Interviewer: What is the starting design, and how does it sit?

The target, LOB domain-containing 6 from Pentapetalae: MASSSSNSPCAACKSLRRKCQPECVFAPYFPPDQPQKFANVHKVFGASNVTKLLKELQPHQREDAVNSLAYEAEMRLRDPVYGCVGVISVLQHQLRQLQTDLRYAKSELSKYKNLGHDGLIEASTHHHHHPRST

The starting minibinder: MLSEKEEKEVIKEIKKRIKEIYEKKLEVYPELIRALAAYYWRLVAEGGGKEELKKKVKEMMKELREQEEEDKEAYKKVDDL

Predicted complex (target, then binder):
């Protein structure tokens, strides 16, 4: 997907107001129909830092790295203090809660499957039908 | 004391809930891994010798992928519980 056209600058070269050379390191990852992607990455990280990173990476790592930086840049612009760290915290909490819910549901199931001999515990539905007031 | 029919219906409802919990967990894993990957590449782009933190973030992503695969397999077997 590398660009060899000198007349179709990628979003990065268009934003930087320069010719897009055939060997442009940005061209495969910042297509001209997504100008905001480069704008965000440029504002948060800087074009020279992204260039340095991309040249240090193996080619097969570059697309994932760029998409990750674009995601982080978007999050940092939305929340300058936390960026993606806030998202991490929320999702970690959600996953922990789901694991707790799973443990309880599996424990409830075990009352009917592996305890048939040793102590079937009456289902909690019984408690709701016998109020003391009657 | 529940009848056999009532007991089977309760078991079916609990298994349905377990499936729903797994489905929700499986939606979270890719989003959490994506956010961690973004954090990792931010640390790489910033430079400056945060190698322990970078390593820890990569370890976290690896552990989450392993747990995701375990939960995918467990989800397939919920009806067997």
């Amino acid at each position: 997907m590398a660009s060899s056209s000198s007349n179709s600058p990628c979003a990065a070269c268009k934003s930087l107001r320069r010719k897009c050379q055939p060997e442009c390191v940005f061209a495969p990852y910042f297509p001209p129909d997504q100008p905001q992607k480069f704008a965000n990455v440029h504002k948060v990280f800087g074009a020279s830092n992204v260039t340095k990173l991309l040249k240090e990476l193996q080619p097969h790592q570059r697309e994932d790295a760029v998409n990750s930086l674009a995601y982080e840049a978007e999050m940092r612009l939305r929340d300058p203090v936390y960026g993606c760290v806030g998202v991490i915290s929320v999702l970690q909490h959600q996953l922990r809660q789901l694991q707790t819910d799973l443990r309880y549901a599996k424990s409830e199931l075990s009352k009917y499957k592996n305890l048939g001999h040793d102590g079937l515990i009456e289902a909690s539905t019984h408690h709701h039908h016998h109020p003391r007031s009657t | 004391m529940l009848s056999e029919k009532e007991e089977k219906e309760v078991i079916k409802e609990i298994k349905k809930r377990i499936k729903e919990i797994y489905e929700k967990k499986l939606e979270v894993y890719p989003e959490l891994i994506r956010a961690l990957a973004a954090y990792y590449w931010r640390l790489v782009a910033e430079g400056g010798g945060k190698e322990e933190l970078k390593k820890k973030v990569k370890e976290m992503m690896k552990e989450l992928r392993e747990q995701e695969e375990e939960d995918k397999e467990a989800y397939k077997k919920v009806d067997d519980l």

Designer: Its long first helix lies along a leucine-rich target helix, from Tyr112 down to Ile88. Farther on, binder Trp41 nestles among target Leu53, Leu57 and Leu69, and binder Arg42 pairs with target Glu72. All structures and outcomes here are computed, not measured.

Interviewer: What about E31L, where binder Glu31 only grazes target Leu91?

Designer: Predicted binding is about the same. Leucine also just brushes Leu91, so it probably buries little extra surface. We keep the starting design.

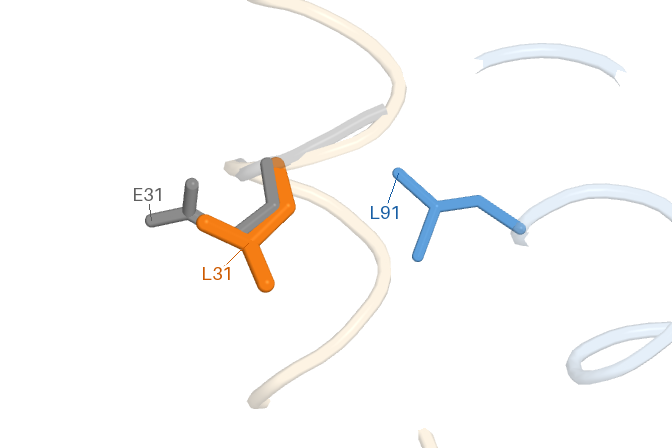
E31L beside target Leu91, with the old side chain gray, the new one orange and target residues blue. Throughout, dashed lines are the polar contacts of just the one model drawn; some don't hold up in repeat predictions, and the text doesn't count them.

Interviewer: Suppose we combine I11A, E31K and L81V. Ile11 meets target Leu109 and Tyr112, Glu31 skims Leu91, and Leu81 touches Leu109 while its backbone hydrogen-bonds to Lys113.

Designer: The prediction hardly moves, so none is kept. Ala11 barely reaches its partners and Val81 has no steady contact, while Lys31 rests on Leu91. Losses and gains may offset each other.

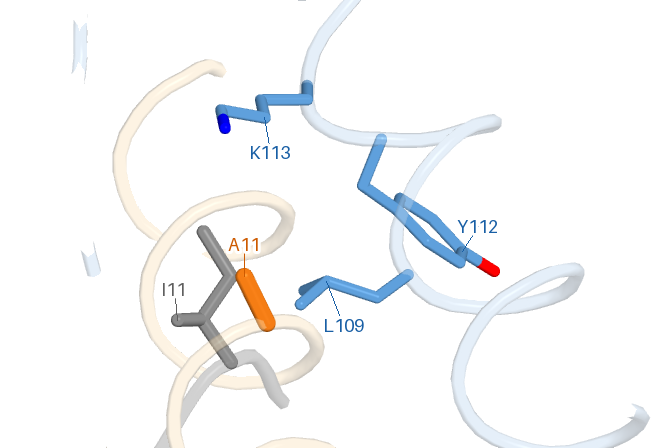
I11A with target Leu109, Tyr112 and Lys113.

Interviewer: And L32E? Leu32 lies against target Ile88, Leu91 and Gln92.

Designer: That candidate is predicted to bind about as well and is set aside. Glu32 loses Ile88 but keeps the others, perhaps through the nonpolar stem of its side chain.

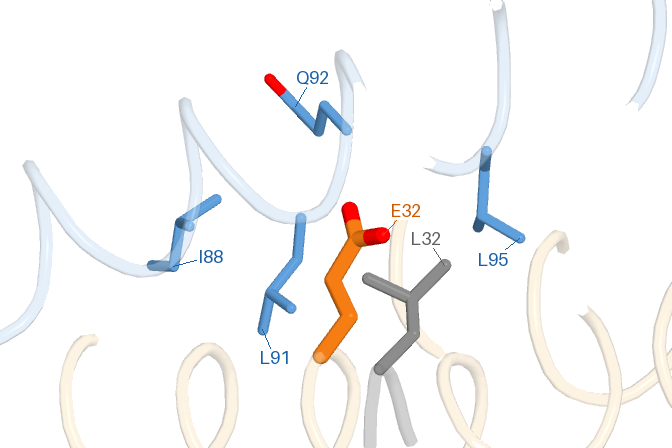
L32E with target Ile88, Leu91, Gln92 and Leu95.

Interviewer: K25E reverses a charge. Lys25 crosses target Leu95 and Leu98 and hydrogen-bonds to Gln99.

Designer: Predicted binding holds steady, and Lys25 stays. Glutamate keeps the leucine contacts without the hydrogen bond, suggesting that bond is dispensable.

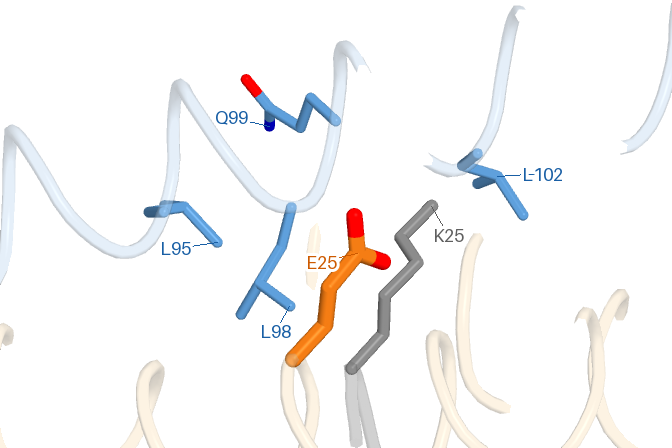
K25E with target Leu95, Leu98, Gln99 and Leu102.

Interviewer: What does E46L do, given that Glu46 hardly reaches target Arg76?

Designer: It makes no real difference to the prediction and is dropped. Leucine finds target Phe45, but that hydrophobic contact apparently adds little.

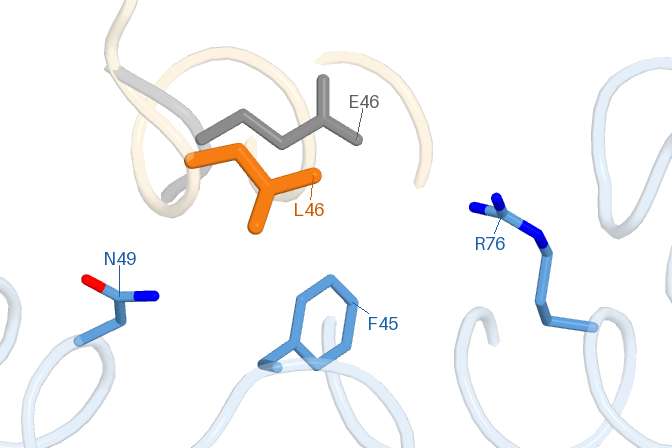
E46L with target Phe45, Asn49 and Arg76.

Interviewer: How about M1K? Met1 has no steady partner on the target.

Designer: The candidate is predicted to bind much the same. Lysine finds no partner either, as might be expected at a chain end. The starting design remains the current lead.

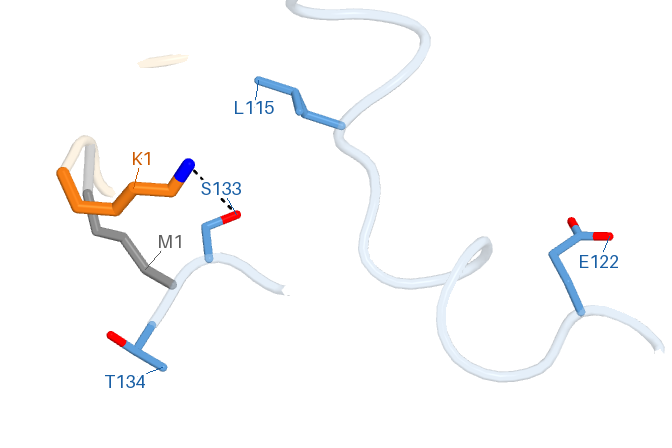
M1K with target Leu115, Glu122, Ser133 and Thr134.

Interviewer: Take L32E, A35G and A37R together. Leu32 touches target Ile88, Leu91 and Gln92, Ala35 touches Ile88, and Ala37 grazes Ser68.

Designer: This candidate is predicted to bind better and becomes the current lead, with all three swaps. Arg37 forms a salt bridge with target Asp64, and binder Trp41 gains a hydrogen bond to it. Glu32 and binder Tyr39 lose Ile88, which Gly35 only skims. The Asp64 interactions are a plausible cause, and L32E alone was neutral, but no swap can be singled out.

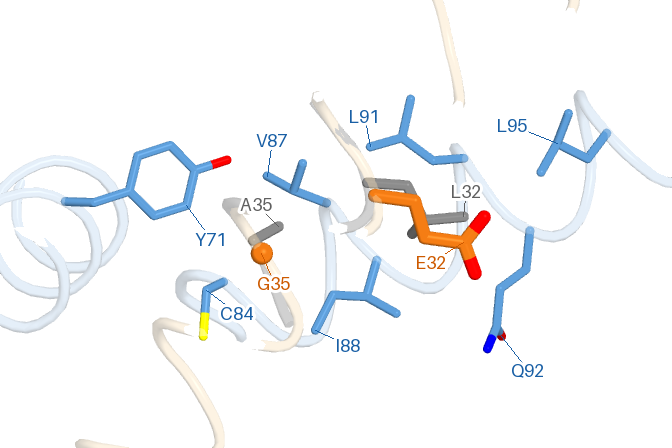
L32E and A35G with target residues including Tyr71, Cys84, Ile88, Leu91 and Gln92.

Interviewer: What happens with E7D? Glu7 leans on target Tyr112.

Designer: Predicted binding is essentially unchanged, so Glu7 stays. Aspartate still reaches the ring, so the extra length seems unnecessary.

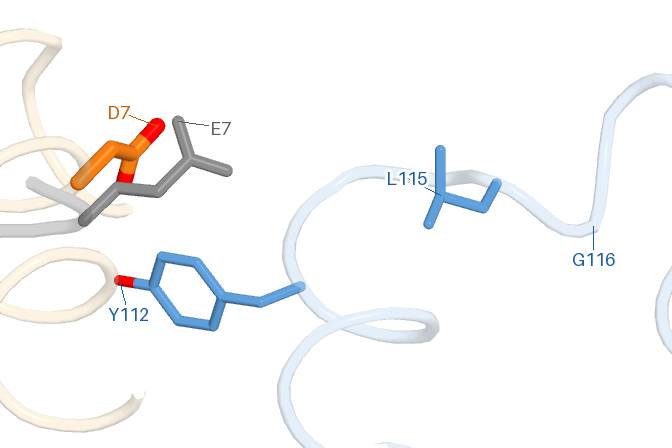
E7D with target Tyr112, Leu115 and Gly116.

Interviewer: A38G removes a methyl group that sits against target Ser68 and Tyr71.

Designer: The result is predicted to bind better, and Gly38 joins the current lead. It barely meets Ser68 and Glu72, while binder Arg42 regains contact with target Phe45. Glycine usually costs helix stability, but here it may let the surfaces settle together.

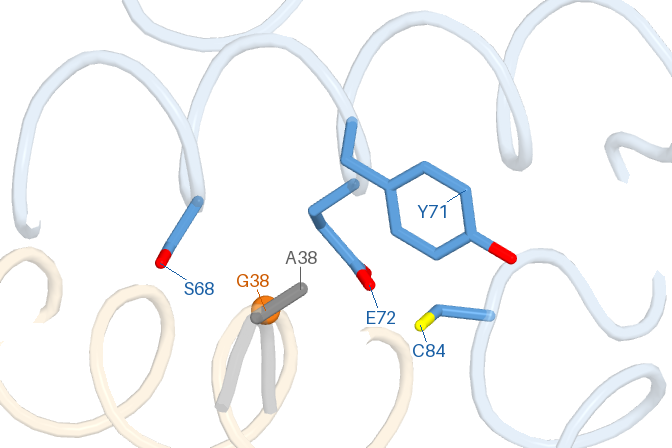
A38G with target Ser68, Tyr71, Glu72 and Cys84.

Interviewer: And K24N, where Lys24 lies on target Leu98?

Designer: It is predicted to bind worse and is discarded. The binder takes a different pose, with Asn24 against Leu91. Short, polar asparagine probably cannot cover Leu98 as lysine's long carbon chain does.

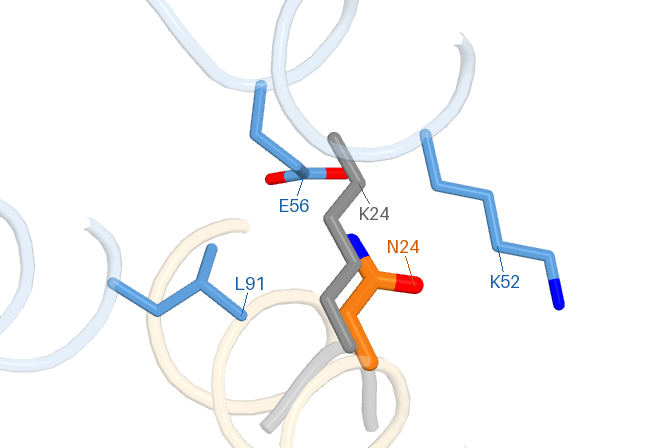
K24N with target Lys52, Glu56 and Leu91, the old binder laid onto the new pose.

Interviewer: V28A trims a valine that contacts target Leu91 and Leu95.

Designer: We keep the valine, because this candidate is predicted to bind worse. The pose changes, putting Ala28 on Ile88. Alanine is likely too small to fill the space between the leucines.

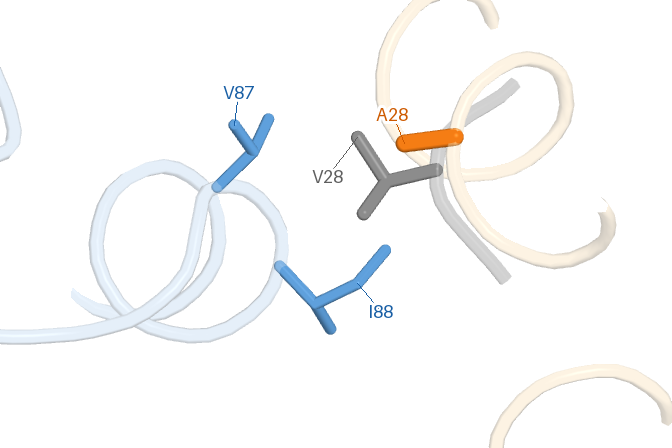
V28A with target Val87 and Ile88, the old binder laid onto the new pose.

Interviewer: What about R34K? Arg34 rests on target Tyr71.

Designer: With lysine the design is predicted to bind better, so it becomes the current lead. Lys34 has the same charge and the same partner, and the contacts don't explain the gain.

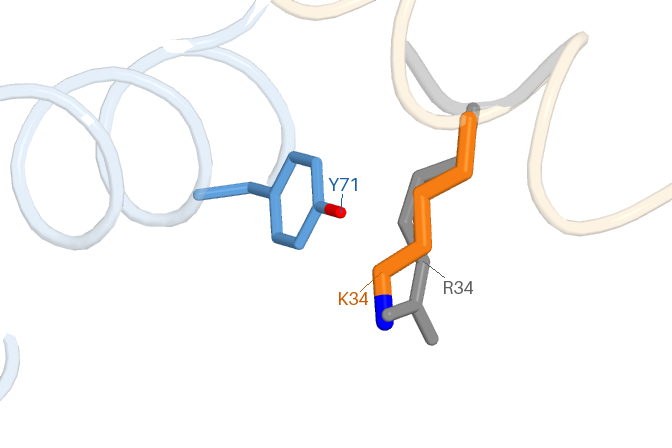
R34K with target Tyr71.

Interviewer: I21Y puts a ring where Ile21 meets target Leu98, Asp101 and Leu102.

Designer: That one is predicted to bind far worse and is rejected. In an altered pose, Tyr21 lies against Leu91, Gln94, Leu95 and Leu98. The ring may be too bulky for the original seat.

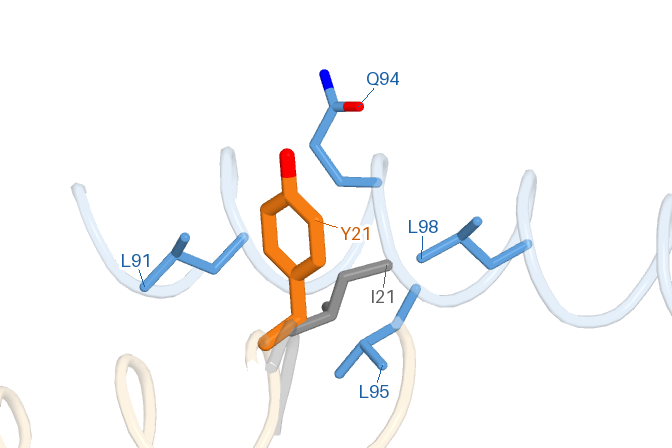
I21Y with target Leu91, Gln94, Leu95 and Leu98, the old binder laid onto the new pose.

Interviewer: How does V10K fare? Val10 touches target Tyr112.

Designer: The prediction stays level, and so Val10 remains. Lysine also lies on Tyr112, probably with its charged tip free to face water.

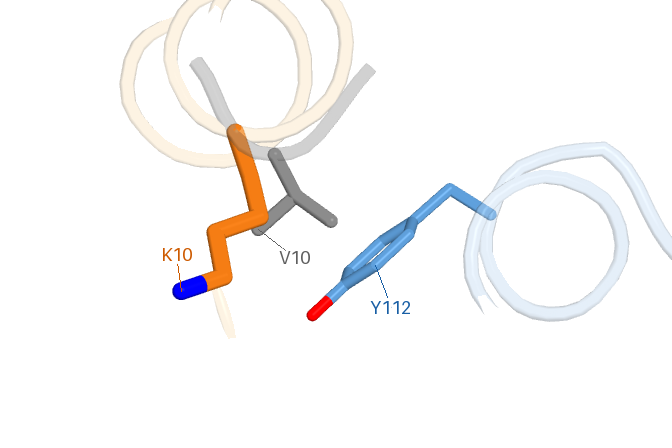
V10K with target Tyr112.

Interviewer: V28T keeps roughly the shape of the valine against target Leu91 and Leu95 but adds a hydroxyl.

Designer: It is predicted to bind far worse, so Val28 stays. The pose shifts, bringing Thr28 to Val87 and Ile88. Taken with alanine, this suggests the site needs both bulk and a nonpolar surface.

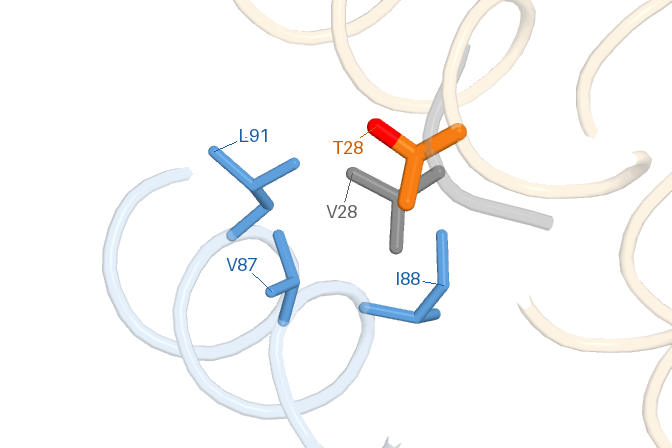
V28T with target Val87, Ile88 and Leu91, the old binder laid onto the new pose.

Interviewer: And E4K, at a glutamate with no lasting target contact?

Designer: Predicted binding is comparable, and the swap isn't kept. Lys4 makes no steady contact either, so charge here seems unimportant.

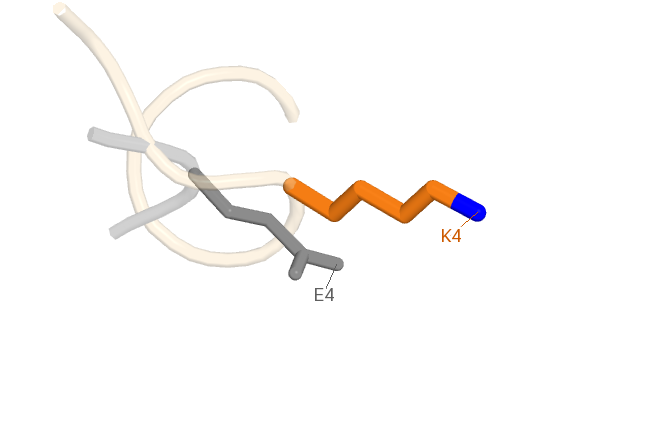
E4K, with no target residue close enough to be drawn.

Interviewer: Consider E7R, G38A and K54M together. In the current lead, Glu7 hydrogen-bonds to the backbone of target Gly116, Gly38 skims Ser68, Glu72 and Cys84, and Lys54 has no steady partner.

Designer: The combination is predicted to bind far worse, and none is carried forward. Arg7 hydrogen-bonds to the Tyr112 backbone and touches Leu115 and Gly116. Ala38 presses on Ser68 and Tyr71 again, and Met54 stays off the interface. Undoing the earlier glycine swap may contribute, but the blame can't be apportioned.

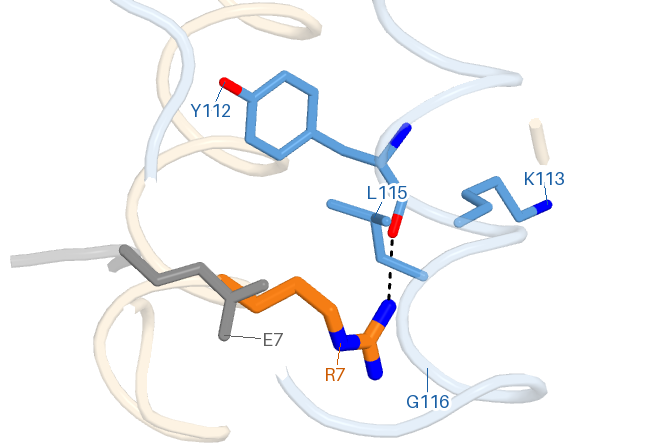
E7R with target Tyr112, Lys113, Leu115 and Gly116.

Interviewer: Which design comes out best overall?

Designer: The one carrying L32E, R34K, A35G, A37R and A38G. It is predicted to bind far better than the start, with a confidently modelled interface.

Its sequence: MLSEKEEKEVIKEIKKRIKEIYEKKLEVYPEEIKGLRGYYWRLVAEGGGKEELKKKVKEMMKELREQEEEDKEAYKKVDDL

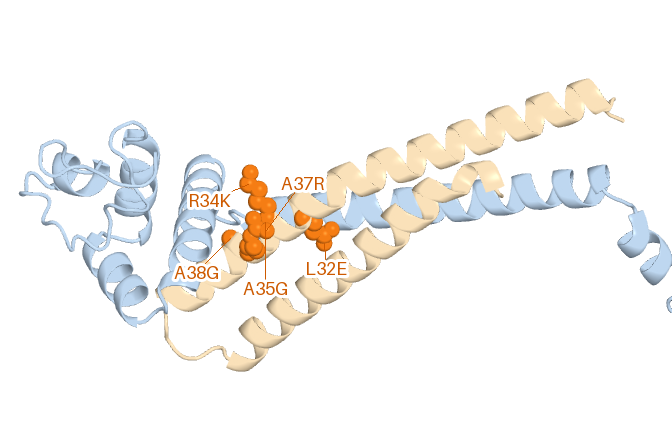
The whole final complex, target pale blue and binder pale orange, with side chains that differ from the start as orange spheres.

Interviewer: So what does this target want from a binder?

Designer: The predictions favor nonpolar cover along the target's leucines: binder Ile21 at Leu98 and Leu102, the long stem of Lys24 at Leu98, and Val28 at Leu91 and Leu95. Toward target Tyr112, binder Ile14 and Ile18 continue that stripe, though neither is varied here.

At the other end, they favor glycine at binder position 38 and lysine at 34, beside target Tyr71. Binder Arg37, which arrives together with Glu32 and Gly35, pairs with target Asp64. Binder Trp41 and Arg42, also never varied, supply a large hydrophobic contact and a salt bridge to target Glu72.

Binder positions 1, 4, 10, 25, 31 and 46 tolerate the swaps tried without gaining from them. Avoid a bulky ring at 21, a short polar side chain at 24, and a smaller or polar one at 28, since each changes the modelled pose and weakens predicted binding.